The surface this nanobody covers lies on one side of a small barrel-shaped protein, the Cupin 2 conserved barrel domain protein. Its center is a patch of strands lined with small and greasy side chains, with one arginine and one glutamine among them. Around the patch run loops that carry a proline, a tyrosine and several glutamates, so the rim is largely acidic. Everything said here about structure and binding is computed: a model predicts each complex and scores its interface, and nothing has been measured.

Target sequence: MDITRNCSQPSTEGPGEYFTGSARIDRLFDSQDEARAAAASVTFEPGARTAWHTHPLGQRLIVTCGCGLVQREGGEIEQILAGDVVWFSPGEKHWHGTTPDKAMTHIAIQEEQDGEVVTWLEHVTDEEYDPEVES

Starting nanobody sequence: QVQLQESGGGLVQPGGSLRLSCAASGSKYVIVEMGWYRQAPGKQREQVATISRDNIPSYADSVKGRFTISRDNAKNTVYLQMNSLKPEDTAVYYCNADFFRSPSNFHDSWGQGTQVTVSS

Backbone model:
């Protein structure tokens, strides 16, 4: 049994290649022994979001604070709230982040397959993120 | 497979200068930190200088003011300008790169090392 204490690891910032805006990343766990799951807590500052991306074995989000946004390719932007759980299927192109005016924190959980955990794609444009801005 | 290729080592007189470079290839992930470490015979490997993707450097106290680290993100290359070299700087210098796969998954890689010798 291993207990990792909160605040025992440094925070990092999401690189601009894969994020728009500011996102703070706090690692929770990596794969251990035969287990393949890894998780981090990600806090998005207002306006921040990931690039479009896929996961070979899917991804779960658990919203812990605030309210945010998710979208799958070809779908509507959907709001997510603290307490919600999101499932993105393997290979499903998606993004997640927060609203233009509120911060959001979620846990992200995904598994590694053959050395692959994520495929990062293009940035989410301001027009995609807030289509009403262009009306 | 990520590969780190160091160059620029050699023999130099005290007070001289050398410029090390290290190019990373074979990674599809962004490199969030690159740096230089050194190991003298019989000693532990120690940090010399690191630089973040935002060009924020960190230096060991023993090299501050004499060494300058820089990076070219487009080429995934880090440079170490070493000025005012002293015999105590003699070591094998190793390049290191940390790269970001996902928020929960990091990985670092090491170069093979390049010898720097400072002697008269």
């Amino acid at each position: 049994m291993d207990i990792t204490r909160n605040c025992s690891q440094p925070s990092t910032e999401g690189p601009g290649e894969y994020f728009t805006g500011s996102a703070r990343i706090d690692r929770l766990f990596d794969s251990q022994d035969e287990a393949r799951a890894a998780a981090a807590s990600v806090t998005f500052e207002p306006g921040a979001r990931t690039a479009w991306h896929t996961h070979p074995l899917g991804q779960r989000l658990i919203v812990t604070c605030g309210c945010g946004l998710v979208q799958r390719e070809g779908g509507e932007i959907e709001q997510i709230l603290a307490g919600d759980v999101v499932w993105f299927s393997p290979g499903e192109k998606h993004w997640h982040g927060t609203t233009p005016d509120k911060a959001m924190t979620h846990i992200a959980i995904q598994e590694e397959q053959d050395g692959e955990v994520v495929t990062w794609l293009e940035h989410v444009t301001d027009e995609e993120y807030d289509p009403e801005v262009e009306s | 497979q990520v590969q780190l290729q160091e160059s620029g080592g050699g023999l130099v007189q005290p007070g001289g200068s050398l410029r090390l470079s290290c190019a990373a290839s074979g990674s599809k992930y962004v490199i969030v930190e690159m740096g230089w470490y050194r190991q003298a015979p019989g000693k532990q490997r120690e940090q010399v200088a690191t630089i973040s993707r935002d060009n924020i450097p960190s230096y060991a106290d023993s090299v501050k003011g004499r060494f300058t680290i820089s990076r070219d993100n487009a080429k995934n290359t880090v440079y170490l300008q070493m000025n005012s070299l002293k015999p105590e700087d003699t070591a094998v210098y190793y390049c290191n790169a940390d790269f970001f796969r996902s928020p929960s998954n990091f990985h670092d890689s090491w170069g093979q090392g390049t010898q720097v010798t400072v002697s008269s």

Residues are numbered sequentially along each chain, not by an antibody scheme. In the starting model, the nanobody's CDR1 and CDR2 lie along the acidic loops: Lys28 pairs with target Glu116, Arg53 with target Glu17, and Val30 packs on target Pro15, Glu17 and Tyr18. CDR3 covers the strands. Every substitution below is in the nanobody, and each mutant is compared with the parent, the best design so far.

## Val30Arg, Ser104Phe and Phe106Trp

Problem: Can three larger side chains fill this interface better? In the parent, Val30 packs on the target's Pro15, Glu17 and Tyr18, Ser104 sits on Ala38 and Ala39 and hydrogen-bonds to Gln110, and Phe106 packs on Arg27.

Solution: The mutant is predicted to bind much more weakly, and the parent stays. The model finds no reliable placement for any of the three new side chains. Bulk at 104, over small alanines, may be part of the trouble, but the three effects can't be separated.

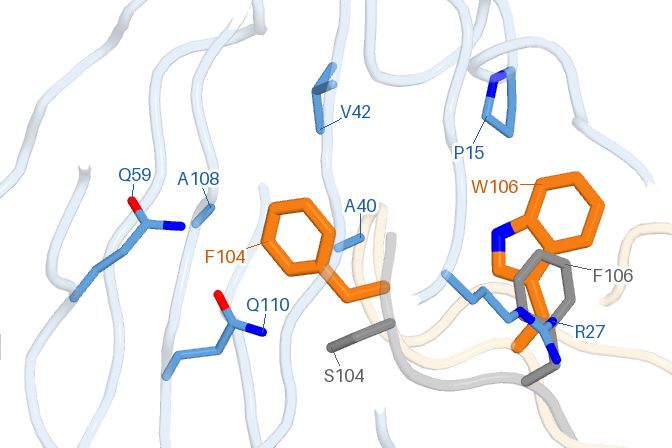
Close-up of Ser104Phe and Phe106Trp, old side chains gray and new ones orange, with target residues including Arg27, Ala40 and Gln110 in blue. Here and below, any dashes link polar atoms that lie close in one sampled model; the text follows the consensus of the predictions, so the two can differ.

## Val32Phe and Ser104Ile

Problem: What if the added bulk is purely greasy? Val32 packs on target Pro15, while Ser104 touches target Ala38 and Ala39 and hydrogen-bonds to Gln110.

Solution: This mutant ranks lower, so the parent is kept. Neither new side chain settles into a dependable position. Isoleucine can't hydrogen-bond through its side chain, so the link to Gln110 is probably missed, though Val32Phe may share the blame.

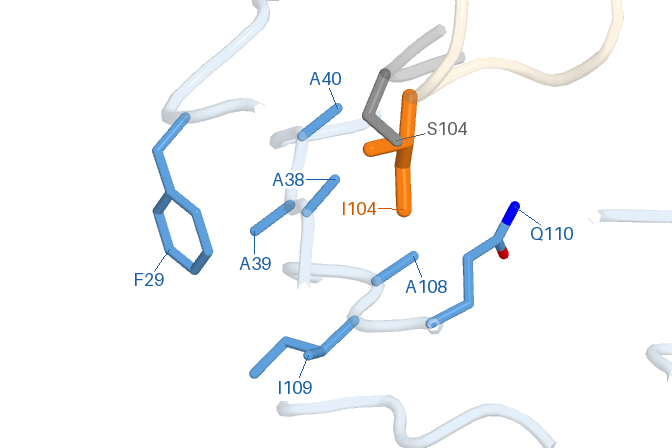
Close-up of Ser104Ile, with target residues Ala38, Ala39, Ala40 and Gln110.

## Tyr29Asp

Problem: Does the aromatic ring at 29 matter? Tyr29 hydrogen-bonds to target Glu116 and, through its side chain, to the backbone of target Val118. The replacement is small and negative, beside an acidic rim.

Solution: The substitution is predicted to be harmless, with no real change in rank, and the parent remains. Asp29 only grazes target Tyr18, and two neighbors lose contacts: Lys28 its salt bridge with Glu116, and Val30 its backbone hydrogen bond to Tyr18. Elsewhere, the binder's Asp98 gains a salt bridge with target Arg27, Val32 packs on Thr12 and Phe100 on Trp120. These gains may offset the losses.

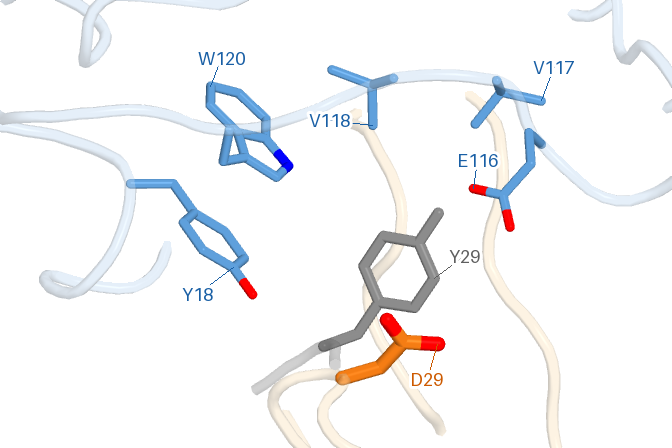
Close-up of Tyr29Asp, with target residues Tyr18, Glu116 and Val118.

## Ser104His

Problem: Position 104 is now tested alone, with a side chain that is larger than serine but still polar. Can histidine replace the serine that rests on target Ala38 and Ala39 and bonds to Gln110?

Solution: Predicted binding is weaker, and the parent stands. The histidine has no trustworthy placement. Since it can still hydrogen-bond, its size is the likelier problem.

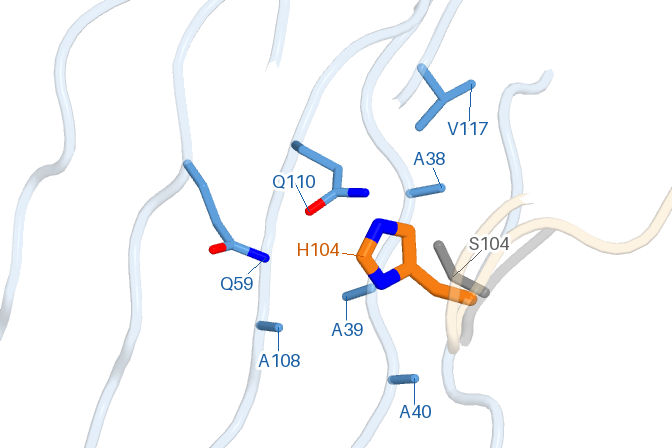
Close-up of Ser104His, with target residues Ala38, Ala39, Ala40 and Gln110.

## Phe100Met

Problem: Phe100 lies in a greasy pocket, packed on target Pro15, Tyr18, Phe19 and Ile25. Would a flexible, unbranched side chain do as well as a flat ring?

Solution: The mutant is predicted to bind more tightly and becomes the new parent. Met100 still packs on Pro15, Tyr18 and Ile25, and its backbone now hydrogen-bonds to Tyr18. Binder Pro103 picks up Phe19 but gives up Val42, and Tyr29 loses its bond to the backbone of Val118. Methionine probably suits the site because it stays greasy while bending more easily than a ring.

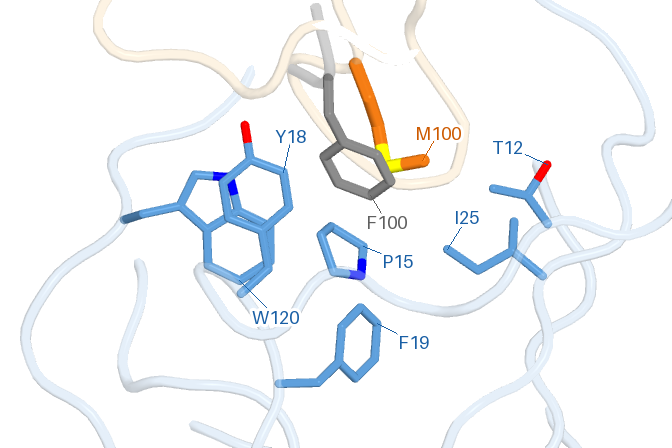
Close-up of Phe100Met, with target residues Pro15, Tyr18, Phe19 and Ile25.

## Arg53Leu, Arg101Lys and Ser104Asn

Problem: Two arginines and the central serine change together. Arg53 forms a salt bridge with target Glu17. Arg101 forms one with Glu112, and also bonds to the backbone of Gly115 and, through its own backbone, to Trp120. Ser104 packs on Ala38, Ala39 and Ala40 and bonds to Gln110. What does the trio do?

Solution: It ranks lower, leaving the parent in place. Lys101 keeps every contact and adds Val117; Asn104 keeps its own and adds a bond to the backbone of Ala38. Leu53, however, only brushes Pro15 and Glu17. The lost charge pair at 53 is a plausible cause, but no variant isolates it.

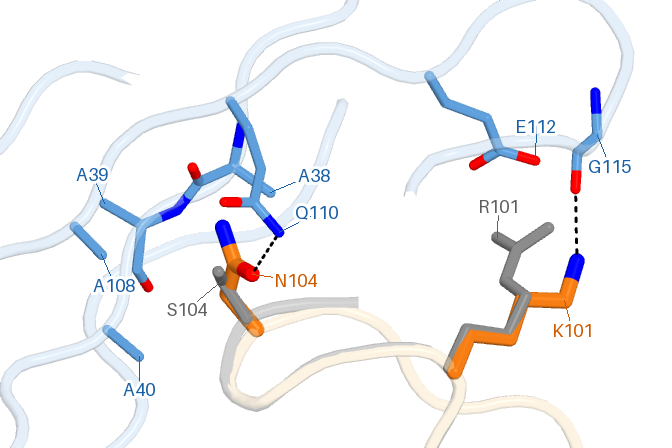
Close-up of Ser104Asn and Arg101Lys, with target residues Ala38, Gln110, Glu112 and Gly115.

## Tyr29Phe, Ser104Ile and Phe106Ile

Problem: Can the interface become greasier at three points? In the current parent, Tyr29 makes only slight contact with target Tyr18, Glu116 and Val118. Ser104 packs on the three alanines and bonds to Gln110, and Phe106 packs on Arg27 with a backbone hydrogen bond to Asp30.

Solution: The combination is predicted to be very harmful, and the parent is retained. All three new side chains lack a confident position. Ile104 again brings bulk without polarity, which may contribute, but the share of each substitution is unknown.

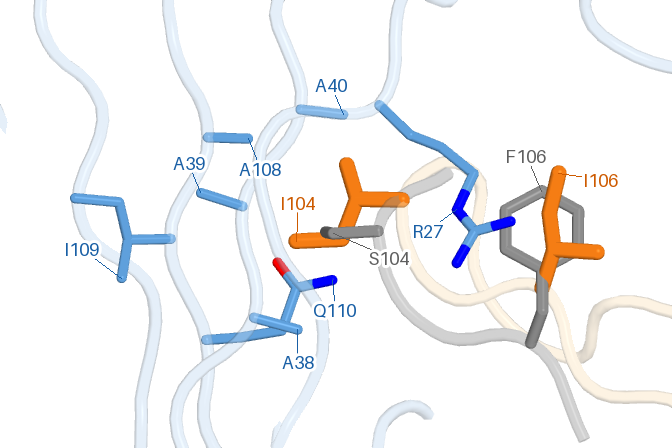
Close-up of Ser104Ile and Phe106Ile, with target residues Arg27, Ala38, Ala39 and Gln110.

## Arg101Lys and Asn105His

Problem: One positive charge replaces another at 101, where arginine pairs with target Glu112. At 105, an asparagine that bonds to Asp30 and packs on Val117 becomes a histidine. Does the pair help?

Solution: The mutant ranks level with the parent, which is not replaced. Lys101 preserves the arginine's contacts and adds Val117. His105 gives up Asp30 but packs on Ala38, Gln110 and Val117, and binder Pro103 regains Val42. The exchange at 105 may roughly balance out.

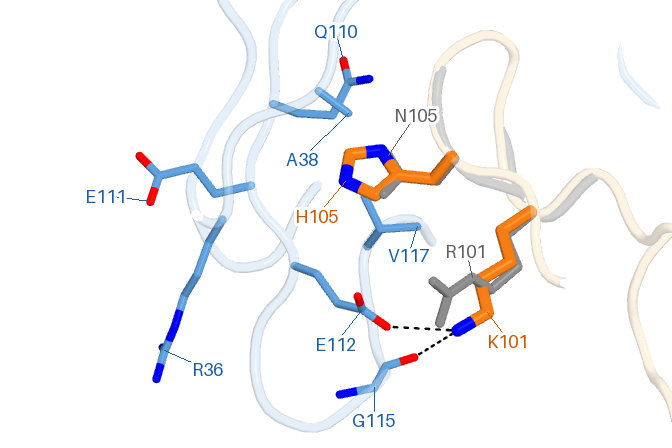
Close-up of Arg101Lys and Asn105His, with target residues Ala38, Gln110, Glu112 and Val117.

## Val30Asn, Ser102Lys and Asn105Asp

Problem: What happens when polarity and charge enter at three sites? Val30 packs on target Pro15, Glu17 and Tyr18, Ser102 on Val118, and Asn105 on Val117 with a bond to Asp30.

Solution: Predicted binding is far weaker, and the parent holds. No new side chain is placed with confidence. An aspartate at 105 would put negative charge near target Asp30, and Asn30 would be polar where valine is greasy; either could hurt, and the test can't say which.

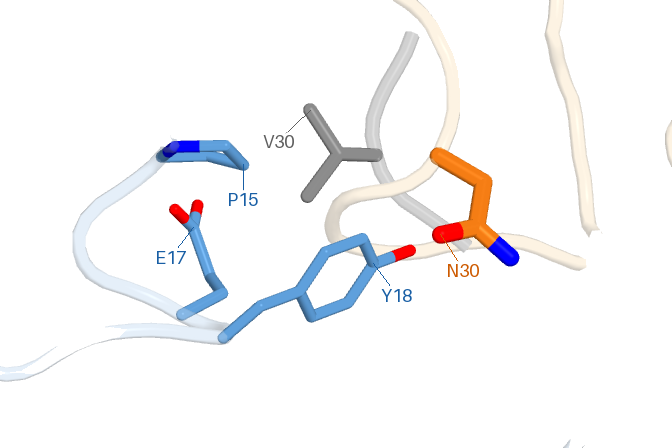
Close-up of Val30Asn laid onto the earlier design's pose, with target residues Pro15, Glu17 and Tyr18.

## Ser104Leu

Problem: Leucine is tested by itself at 104. Can it cover target Ala38, Ala39 and Ala40 better than serine, which also bonds to Gln110?

Solution: It is predicted to weaken binding severely, so the parent is unchanged. The model can't place Leu104 reliably. Leucine is bulkier than serine and can't hydrogen-bond through its side chain, and both traits probably count against it here.

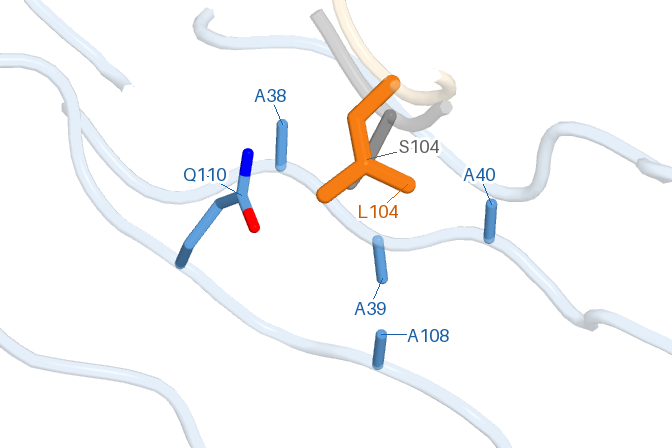
Close-up of Ser104Leu, with target residues Ala38, Ala39, Ala40 and Gln110.

## Pro103Leu

Problem: Pro103 packs on target Phe19, Ile25 and Trp120. Leucine is greasy too, so is greasiness all that this site needs?

Solution: Apparently not: the mutant ranks far lower, and the parent carries on. Leu103 has no dependable pose. Proline's rigid ring probably helps hold the loop in shape, which a flexible leucine can't do.

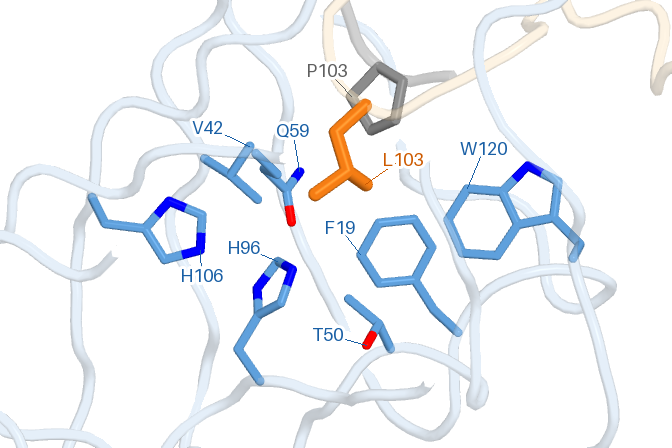
Close-up of Pro103Leu, with target residues Phe19, Val42 and Trp120.

## Asn105Gln

Problem: Asn105 bonds to target Asp30 and packs on Val117. Does the same chemistry on a longer side chain change anything?

Solution: The substitution is predicted to be neutral, and the parent stays. Gln105 exchanges the bond to Asp30 for one to Gln110, and packs on Ala38 as well as Val117. One polar contact seems to stand in for another.

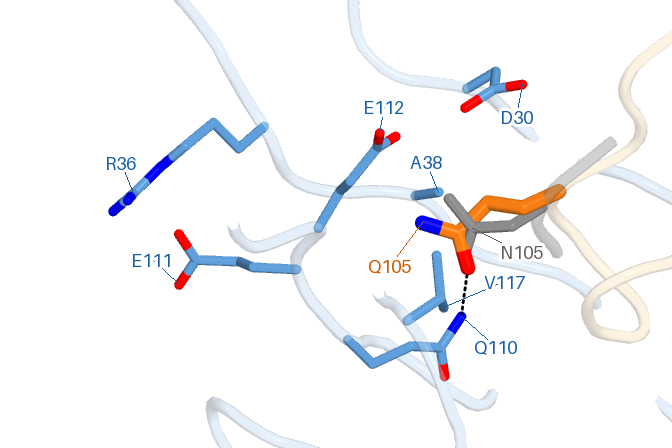
Close-up of Asn105Gln, with target residues Asp30, Ala38, Gln110 and Val117.

## Val32Leu and Arg101Tyr

Problem: Is the positive charge at 101 essential? Arg101 pairs with target Glu112 and bonds to the backbone of Gly115 and, from its own backbone, to Trp120. Val32 has no steady target contact in this parent.

Solution: The mutant and the parent rank about equally, so nothing is carried forward. Tyr101 keeps only the backbone bond to Trp120, and Leu32 still touches nothing steadily. Binder Asp54 no longer sits near target Glu13, and that eased repulsion may offset part of the lost salt bridge.

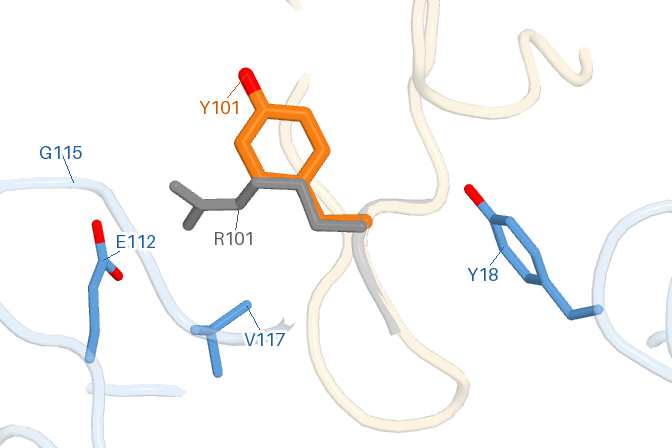
Close-up of Arg101Tyr, with target residues Tyr18, Glu112, Gly115 and Val117.

## Asp98Glu and Ser104Tyr

Problem: Can tyrosine, large but able to hydrogen-bond, take the place of Ser104 over target Ala38, Ala39, Ala40 and Gln110? Asp98, which has no steady target contact, is lengthened to glutamate alongside it.

Solution: Predicted binding is much weaker, and the parent is kept. Neither side chain is confidently placed. Tyrosine's size is the likelier fault, though Asp98Glu isn't tested alone.

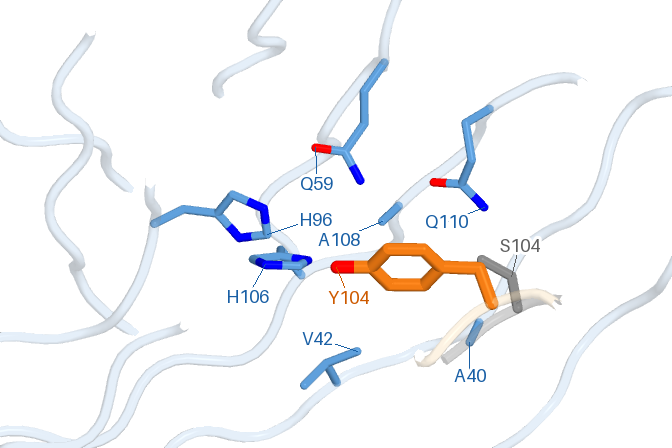
Close-up of Ser104Tyr, with target residues Ala40, Val42 and Gln110.

## Tyr29Ile, Val30Ile and Asn105Gln

Problem: Two branched greasy side chains enter CDR1, together with the glutamine already seen at 105. Tyr29 touches the target lightly, Val30 packs on Pro15, Glu17 and Tyr18, and Asn105 bonds to Asp30. How does the set fare?

Solution: It ranks far lower, and the parent survives. None of the three gets a reliable pose. Since Asn105Gln alone is harmless, suspicion falls on the CDR1 pair, perhaps on the extra bulk at 30, but the two aren't separated.

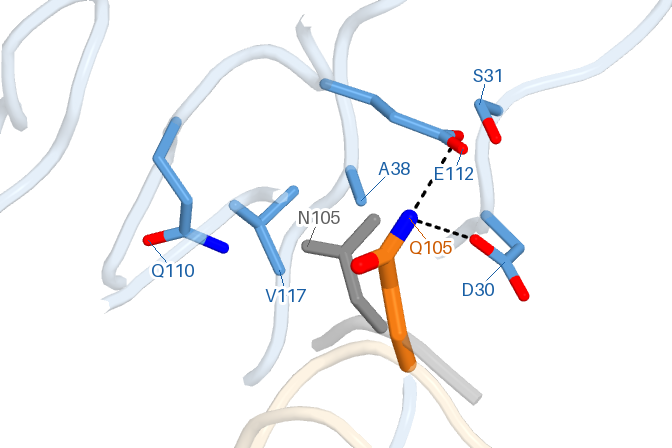
Close-up of Asn105Gln, with target residues Asp30, Ala38, Gln110 and Val117.

## Ser102Asp, Ser104Ala and Phe106Tyr

Problem: Here 104 gets smaller. Ser104 packs on target Ala38, Ala39 and Ala40 and bonds to Gln110, Ser102 packs on Val118, and Phe106 packs on Arg27 with a backbone bond to Asp30. What do these three do together?

Solution: They are predicted to strengthen binding, and the mutant becomes the parent. Ala104 still rests on all three alanines. Asp102 takes up a hydrogen bond to Gln110 and packs on it, Val117 and Val118. Tyr106 stays on Arg27 but loses the bond to Asp30, and binder Pro103 gains Val42. Asp102 may make up for the bond lost at 104, but the credit belongs to the group.

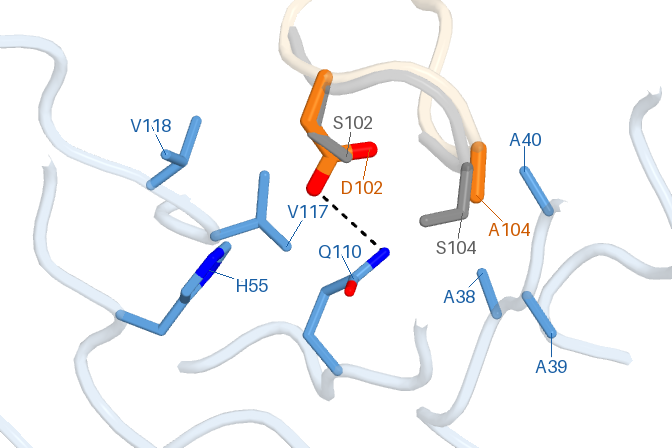
Close-up of Ser104Ala and Ser102Asp, with target residues Ala38, Ala39, Gln110 and Val118.

## Asp54Gly

Problem: Asp54 in CDR2 has no steady target contact. Does removing its negative charge, on the side facing an acidic rim, make a difference?

Solution: There is no appreciable change in predicted binding, and the parent remains. Gly54 touches nothing steadily either, and Tyr29 loses its hydrogen bond to target Glu116. A residue without firm contacts probably has little to lose.

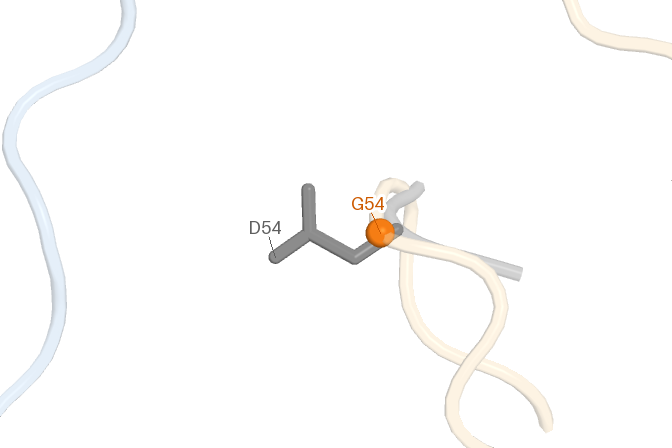
Close-up of Asp54Gly, where no target residue is close enough to be drawn.

## Arg101Lys and Asn105His again

Problem: The same pair returns in a parent that now carries Asp102, Ala104 and Tyr106. Arg101 holds target Glu112, Gly115, Val117 and Trp120, while Asn105 packs only on Val117. Does the new setting matter?

Solution: This time the pair is predicted to be helpful, and the mutant is carried forward. Lys101 repeats the arginine's contacts, and His105 spreads over Ala38, Gln110 and Val117. Binder Pro103 loses Phe19, and Ala104 loses Ala40. One likely difference is that Asn105 no longer has a bond to Asp30 to give up.

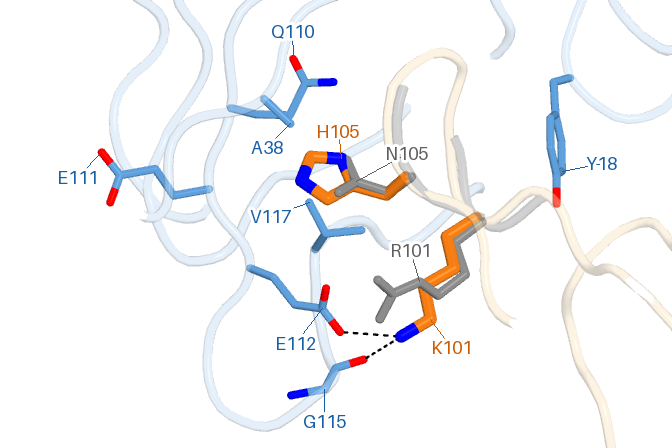
Close-up of Arg101Lys and Asn105His, with target residues Ala38, Gln110, Glu112 and Val117.

## What this target wants from a binder

The last mutant is the overall best. It ranks far higher than the starting design, though the model is only moderately confident in its interface.

Best design sequence: QVQLQESGGGLVQPGGSLRLSCAASGSKYVIVEMGWYRQAPGKQREQVATISRDNIPSYADSVKGRFTISRDNAKNTVYLQMNSLKPEDTAVYYCNADFMKDPAHYHDSWGQGTQVTVSS

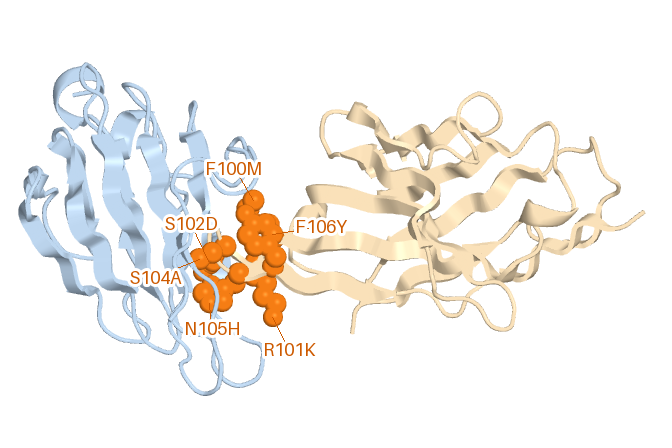
The whole final complex, with the target pale blue, the binder pale orange and the side chains that differ from the start shown as orange spheres.

The predictions favor a CDR3 that lies close to the strands. Position 104, above Ala38 and Ala39, calls for a very small side chain: alanine appears in the best design, while histidine and leucine lose on their own, and every other larger residue loses in company. Position 103 favors proline over leucine. Position 100 wants a greasy, flexible side chain, and methionine beats phenylalanine there.

Around this core, the evidence is softer. Lysine at 101 keeps the pairing with Glu112, yet tyrosine costs little in its one test, so the charge looks useful rather than essential. At 105, histidine helps only in the later parent, and glutamine alone is neutral. Aspartate at 102 and tyrosine at 106 arrive with Ala104, so their separate worth is unknown.

On the acidic rim, Lys28 and Arg53 offer matching positive charge, and the one mutant without Arg53 ranks lower, though with other changes. Val30 is best left alone, since all three mutants that alter it fall far behind, again in combinations. Positions 29 and 54 tolerate the single substitutions tried. Above all, the predictions advise against bulk over the alanines, and favor retesting a neutral substitution once its neighbors change.